# Reshaping a minibinder against a ketosteroid isomerase-like protein

A tryptophan sits on a strand of the target site, with acidic helices and loops nearby. The target was a ketosteroid isomerase-like/quercetin dioxygenase-like cupin family protein from Nocardiopsaceae, possibly just one domain of it.

Target sequence: MSIKEETPHRFNAGELRHALEDKDLDAMLGLFTNDAEYRIVSKSSPPSSPHVLRGRDQIGEFIRDVFSRDLNHELKNVVVEGDHVAYEDLCTYGDGTRVIGVCMADLDNGRISRVTDVESWDEESAKTEPSEAQSGDFSAPGETRTFDHGRLDLVHIGGGSVGRFQLEPGWQWSTHIKPMVGTELCQSEHFAYHISGTLHVRMADGSEFTLGPGQVAHIPPGHDAWVEGDEAVVILDWTGAKHYAQR

Starting 90-residue minibinder: MLTREEVYKILREEKEEFREKFFKKYPKFKKYKEILYMYIGNFMIQAATELNEEGVEDMTEEELRKEIRKYLKELEKELKRVKRELQGRR

Computed backbone of the complex, before any changes:
Amino acid sequence: MSIKEETPHRFNAGELRHALEDKDLDAMLGLFTNDAEYRIVSKSSPPSSPHVLRGRDQIGEFIRDVFSRDLNHELKNVVVEGDHVAYEDLCTYGDGTRVIGVCMADLDNGRISRVTDVESWDEESAKTEPSEAQSGDFSAPGETRTFDHGRLDLVHIGGGSVGRFQLEPGWQWSTHIKPMVGTELCQSEHFAYHISGTLHVRMADGSEFTLGPGQVAHIPPGHDAWVEGDEAVVILDWTGAKHYAQR
Amino acid sequence: MLTREEVYKILREEKEEFREKFFKKYPKFKKYKEILYMYIGNFMIQAATELNEEGVEDMTEEELRKEIRKYLKELEKELKRVKRELQGRR
């Protein structure tokens, strides 16, 4: 196997445009050095854990997959300066969904030796009608879940959910919810407004606190909680209710 | 012994079969098909990287397909999670 041998090459933005817009895999791979690195950063591979492809084989499989999809590429905003190239690759799928890759590339003898590809995408079809104002009412919830010593009413609105918990005295997550979900501690993140009662919370690190009427709280994953005293706890929760108490 | 090229070919075959079966099993996911194809593609390329770095060349083709199918089980779970998030944003 040849370690590194490539004819000197002058980077040509027209060749990049052809390779992407005509989905020419061989032309696209010809733009890379044999040992190139392709780093993908996105919601699915965030900066702390990027998806890194090394060498033409891995990069080739990625590009083959992308070129096999029902999408069109549009190369935009190409800048070539010295041994650096920046460009946008706007992909439009057959249903109108768009994915944009913003790419920063380094050249070695005119071939791409490194790319950082930051990607963002639509999460709904562009053919979807615009959102309308919506309202909901907990007296007629879209979904209700009951469990021992408690009830959760869900209102599904604006692409999200708001839950109203009603927890009776004696309720404790580790007693009444843990058997249903199977984790040692509650792994739900909560962003919530407390209407009534006193909720005691214990975090995995041993810290404890209480929440009562009028308080707004963010509770990270990894906690136990229980109703303190004789008054029922009522909470509105914007973050953790959607999948709460499901197997 | 399997070459790296043969490993990629087998991965592509299993990915394509998974895609067909998944949307047949879950027809309501078809409205998210294009974004789910992106998730599937990216997941499988990551799986390919991990398998090649683990040195799967000593496996038979049948053994490799069994290892890939373990990744596909995890992928199915991930796609169900993604669908719930997409529905929650409606």

All structures and binding outcomes here were predicted by computer, not measured. Each candidate was made from, and compared with, the best design so far, called the parent. Changed positions always belong to the binder.

## 1. Positions 12 and 15

The first candidate changed R to K at position 12 and K to L at position 15, both in helix 1. These had formed salt bridges with target E61 and D65, respectively. It was predicted to underperform the parent and had no reliable docked structure. Leucine cannot form a salt bridge and lysine reaches less far than arginine, so either may have contributed.

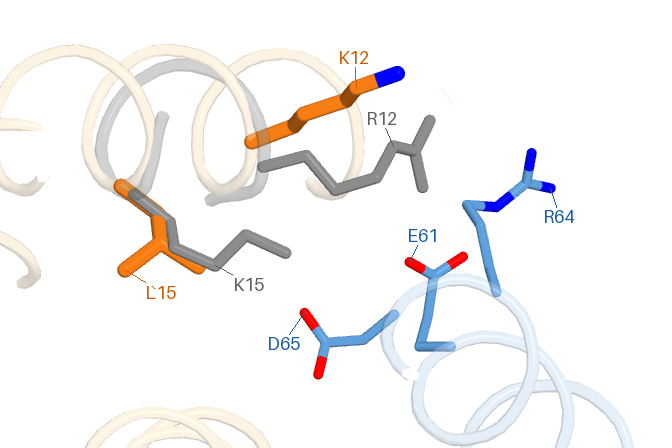
R to K at position 12 and K to L at position 15 are overlaid on the parent's pose near target E61, R64 and D65, with old side chains gray, new ones orange and target residues blue. These views use one predicted model apiece and draw its polar contacts as dashes; the text counts only contacts that most of the models share.

## 2. Positions 46 and 52

In helix 2, Q to M at position 46 replaced a hydrogen bond partner of target H51, while N to L at position 52 replaced a residue without lasting contacts. The pair was predicted to benefit binding, and both were kept. Binder M46 still packed against H51, although binder I45 stopped doing so, and L52 made no stable contact. Nonpolar packing may have sufficed here, but neither change was tested alone.

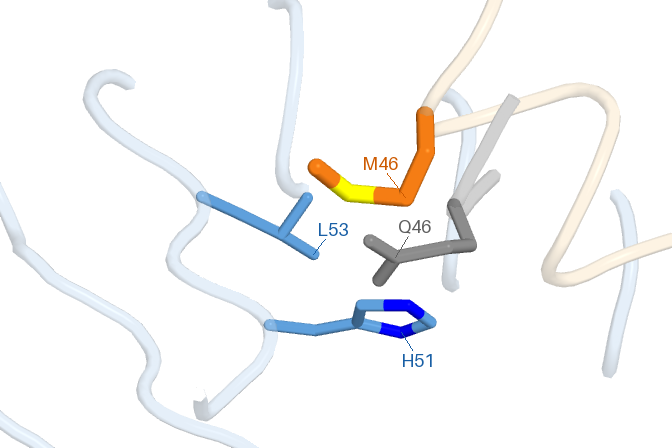
Q to M at position 46 is shown with target H51 and L53.

## 3. Position 38

Binder M38, which lay against target R69, V99 and W121, was changed to F. The predicted grip loosened, and the binder could not be placed with confidence. A rigid ring may fit poorly where flexible methionine had settled.

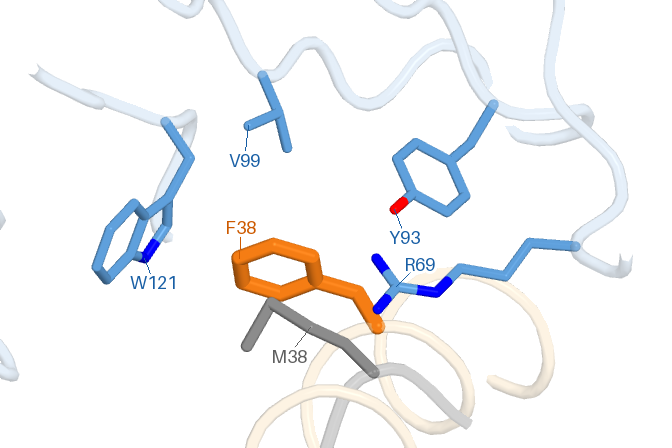
M to F at position 38 is shown with target R69, Y93, V99 and W121.

## 4. Position 39

Y to V at position 39 removed a ring resting on target W121. This was predicted to make a far poorer binder, with no dependable binding orientation. Valine was probably too short to cover the tryptophan.

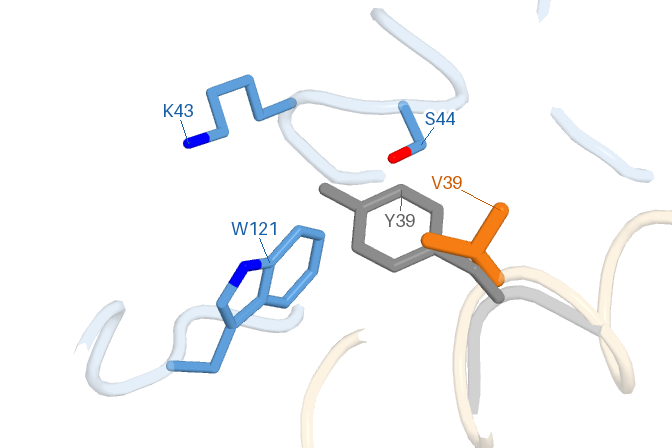
Y to V at position 39 is overlaid on the parent's pose near target K43, S44 and W121.

## 5. Positions 8, 34 and 90

This candidate combined Y to K at position 8, E to I at position 34 and R to H at position 90. The tyrosine had packed on target D57 and E61, the glutamate on Y93 and D95, and the arginine had grazed T239. Predicted binding fell far short of the parent's, and placement was uncertain. Lost packing in helix 1 or 2 could have been responsible.

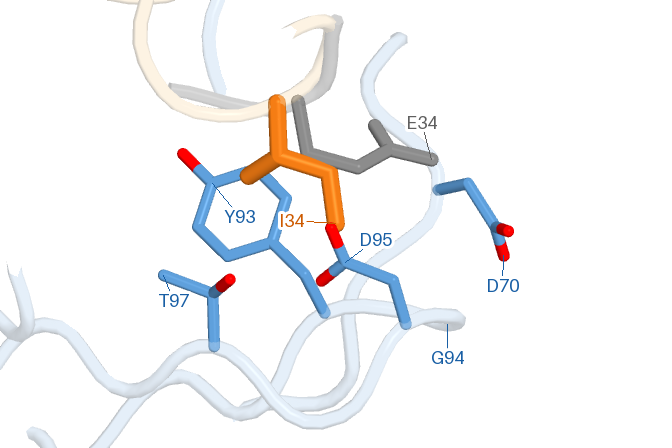
E to I at position 34 is overlaid on the parent's pose near target D70, Y93, G94, D95 and T97.

## 6. Positions 32, 34 and 37

The changes were Y to L at position 32, E to Y at position 34 and Y to R at position 37. The tyrosines had brushed target E123 and R69, respectively, and the glutamate sat near the like-charged target D70. The set was predicted to be detrimental. Yet binder L32 packed on target E124, Y34 hydrogen-bonded to D70, and R37 hydrogen-bonded to S68 while lying against R69. Placing two arginines together may have carried a cost, though the contacts did not settle this.

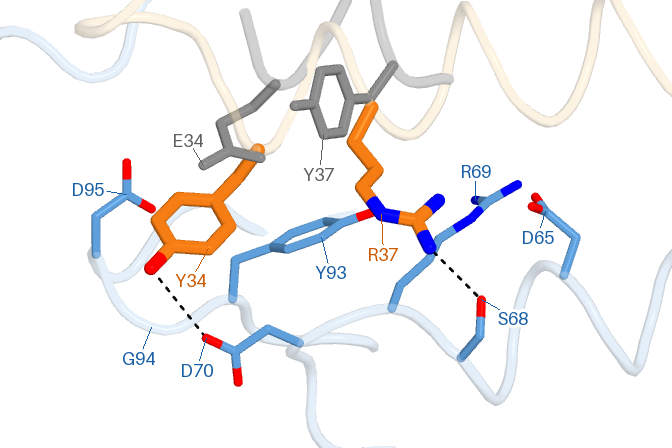
E to Y at position 34 and Y to R at position 37 are shown with target D65, S68, R69, D70 and Y93 to D95.

## 7. Position 38

M to L at position 38 again altered the residue against target R69, V99 and W121. The modelled hold weakened sharply, leaving no trustworthy arrangement. Leucine and phenylalanine are both hydrophobic, so methionine's unbranched shape probably mattered.

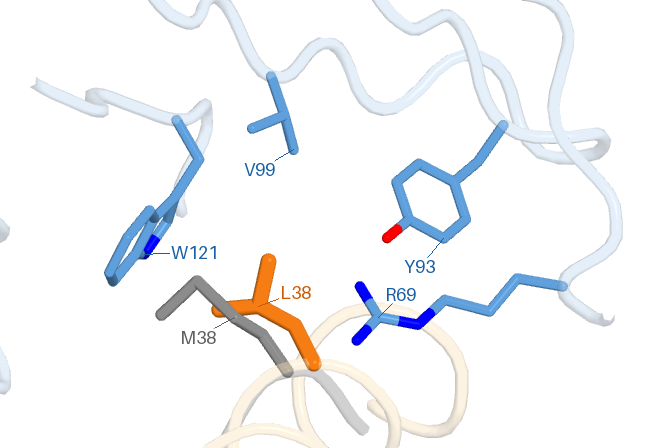
M to L at position 38 is shown with target R69, Y93, V99 and W121.

## 8. Positions 12, 32 and 42

R to A at position 12 removed the bridge to target E61. It came with Y to N at position 32, barely in reach of target E123, and N to L at position 42, which had skimmed target H51, F62 and R69. The prediction was a much poorer binder without a clear docking position. The missing salt bridge was one plausible cause among several.

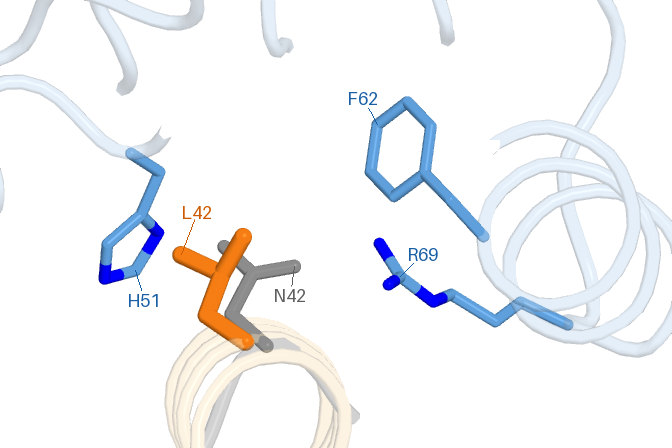
N to L at position 42 is overlaid on the parent's pose near target H51, F62 and R69.

## 9. Positions 8, 42 and 83

Next came Y to S at position 8, N to P at position 42 and K to F at position 83. The tyrosine had covered target D57 and E61, the asparagine made only light contacts, and the lysine none that lasted. The candidate was predicted to trail the parent badly and could not be reliably docked. Proline may have distorted helix 2, and serine offers little packing surface.

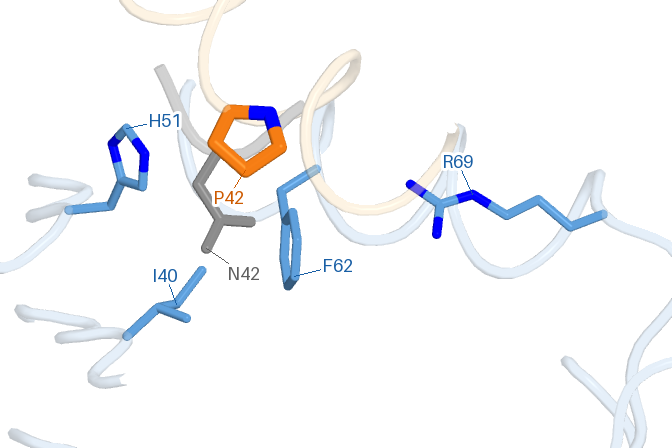
N to P at position 42 is shown with target I40, H51, F62 and R69.

## 10. Position 32

Y to K at position 32 replaced the ring that grazed target E123. It was predicted to be highly detrimental, and the complex was poorly defined. So faint a contact did not explain the loss, particularly as lysine might have suited an acidic neighbor.

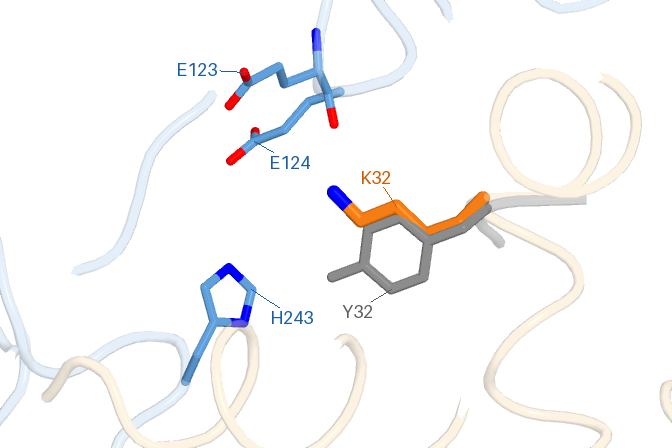
Y to K at position 32 is overlaid on the parent's pose near target E123, E124 and H243.

## 11. Position 45

I to S at position 45 shrank a side chain packed on target E61 and F62. The predicted grip tightened, and this became the parent. The serine hydrogen-bonded to target H51, and binder E85 gained a salt bridge with target K43. A small polar residue may have let the helices seat more favorably.

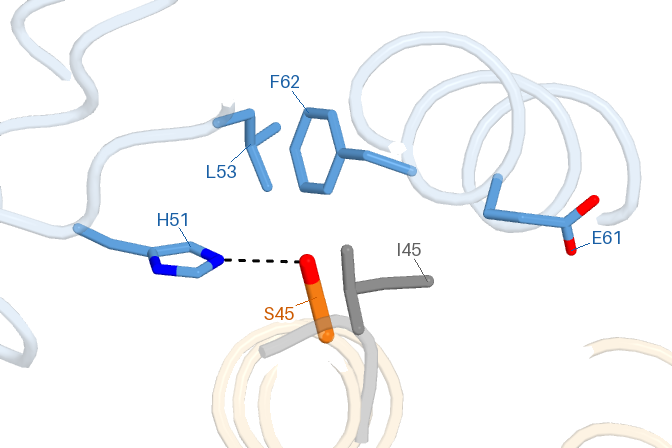
I to S at position 45 is shown with target H51, L53, E61 and F62.

## 12. Positions 34, 37 and 48

E to Y at position 34 returned, now with Y to H at position 37 and A to Q at position 48. The glutamate had been near target D70, the tyrosine had brushed R69, and the alanine had no regular partner. The result was predicted to be a better binder, and all three were carried forward.

Binder Y34 packed along target D70, Y93, G94 and D95, H37 lay on R69, and Q48 grazed Q58 and E61. Binder Y8 also gained a hydrogen bond to target D57, and L52 reached Q58. Relief of charge repulsion may have helped, but candidate 6 shared Y34, so context evidently mattered.

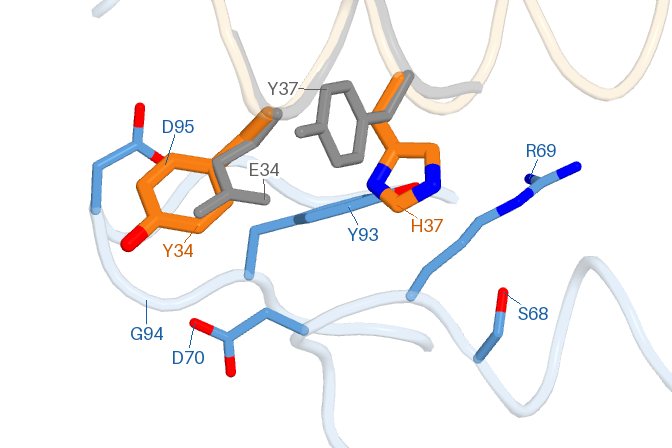
E to Y at position 34 and Y to H at position 37 are shown near target S68 to D70 and Y93 to D95, with the parent overlaid on the new pose.

## 13. Position 12

R to H at position 12 replaced the arginine that bridged to target E61 and packed on R64. This candidate was predicted to bind far less well than the parent. The histidine made no persistent contact, and binder M38 lost touch with target R69. Arginine's length and charge together probably anchored helix 1.

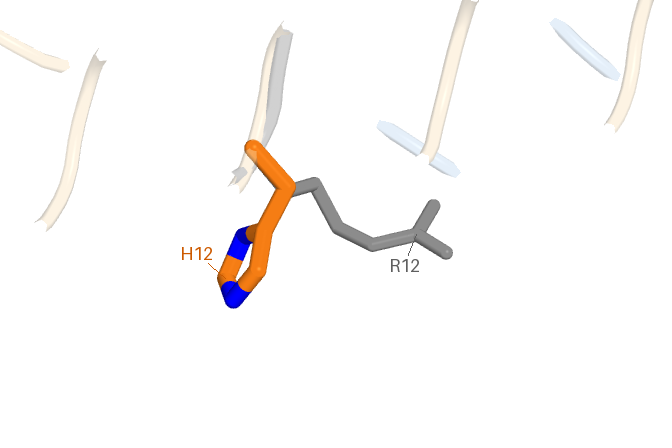
R to H at position 12 is shown with the parent overlaid on the new pose and no target residue close enough to draw.

## 14. Position 8

Y to F at position 8 removed the hydroxyl bonded to target D57. The change was predicted to be beneficial and was kept. The ring still packed on target D57 and E61, suggesting that it mattered more than the hydrogen bond, though why binding should improve was unclear.

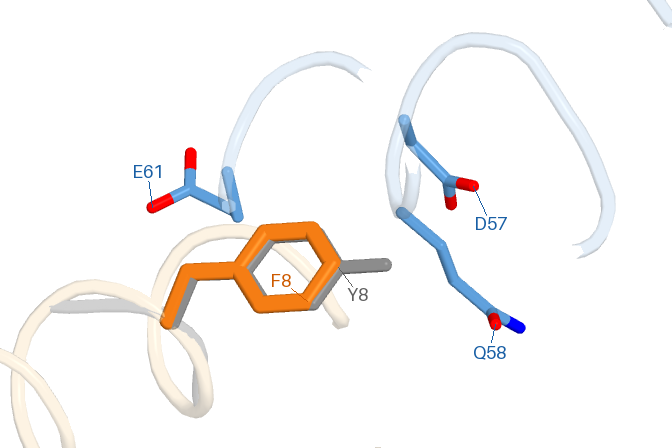
Y to F at position 8 is shown near target D57, Q58 and E61, with the parent overlaid on the new pose.

## 15. Position 32

Y to D at position 32 altered a residue that by now had no consistent target contact. The predicted grip stayed about the same, so the parent was retained. The aspartate likewise found no partner, although binder R19 gained a salt bridge with target D65. The position may have been too distant in this parent to matter much.

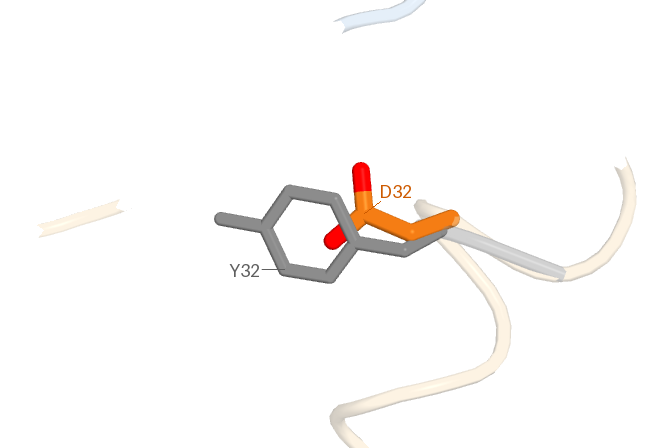
Y to D at position 32 is shown with the parent overlaid on the new pose and no target residue close enough to draw.

## What the predictions favor

Candidate 14 was the best overall, with a confidently modelled interface and far better predicted binding than the start.

Final sequence: MLTREEVFKILREEKEEFREKFFKKYPKFKKYKYILHMYIGNFMSMAQTELLEEGVEDMTEEELRKEIRKYLKELEKELKRVKRELQGRR

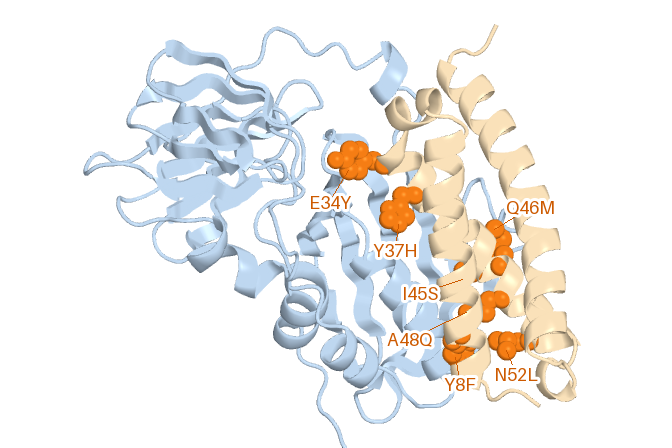
The final complex shows the target in pale blue, the binder in pale orange and side chains that differ from the start as orange spheres.

The predictions favored a nonpolar core against target W121, made of binder I35, flexible M38 and aromatic Y39. In helix 1, they favored phenylalanine at position 8 over target D57 and E61, and arginine at position 12 bridging to E61. Binder R4 and K15 supplied further salt bridges to target D57 and D65. Target H51 was best served by a small hydrogen-bonding residue at position 45, alongside binder M46. Binder Y34 and H37 covered the target loops around R69 and Y93, although they, like M46, were supported only in combination.

The changes to avoid were branched or aromatic replacements for methionine at position 38, valine at 39, lysine at 32 and loss of the arginine at 12.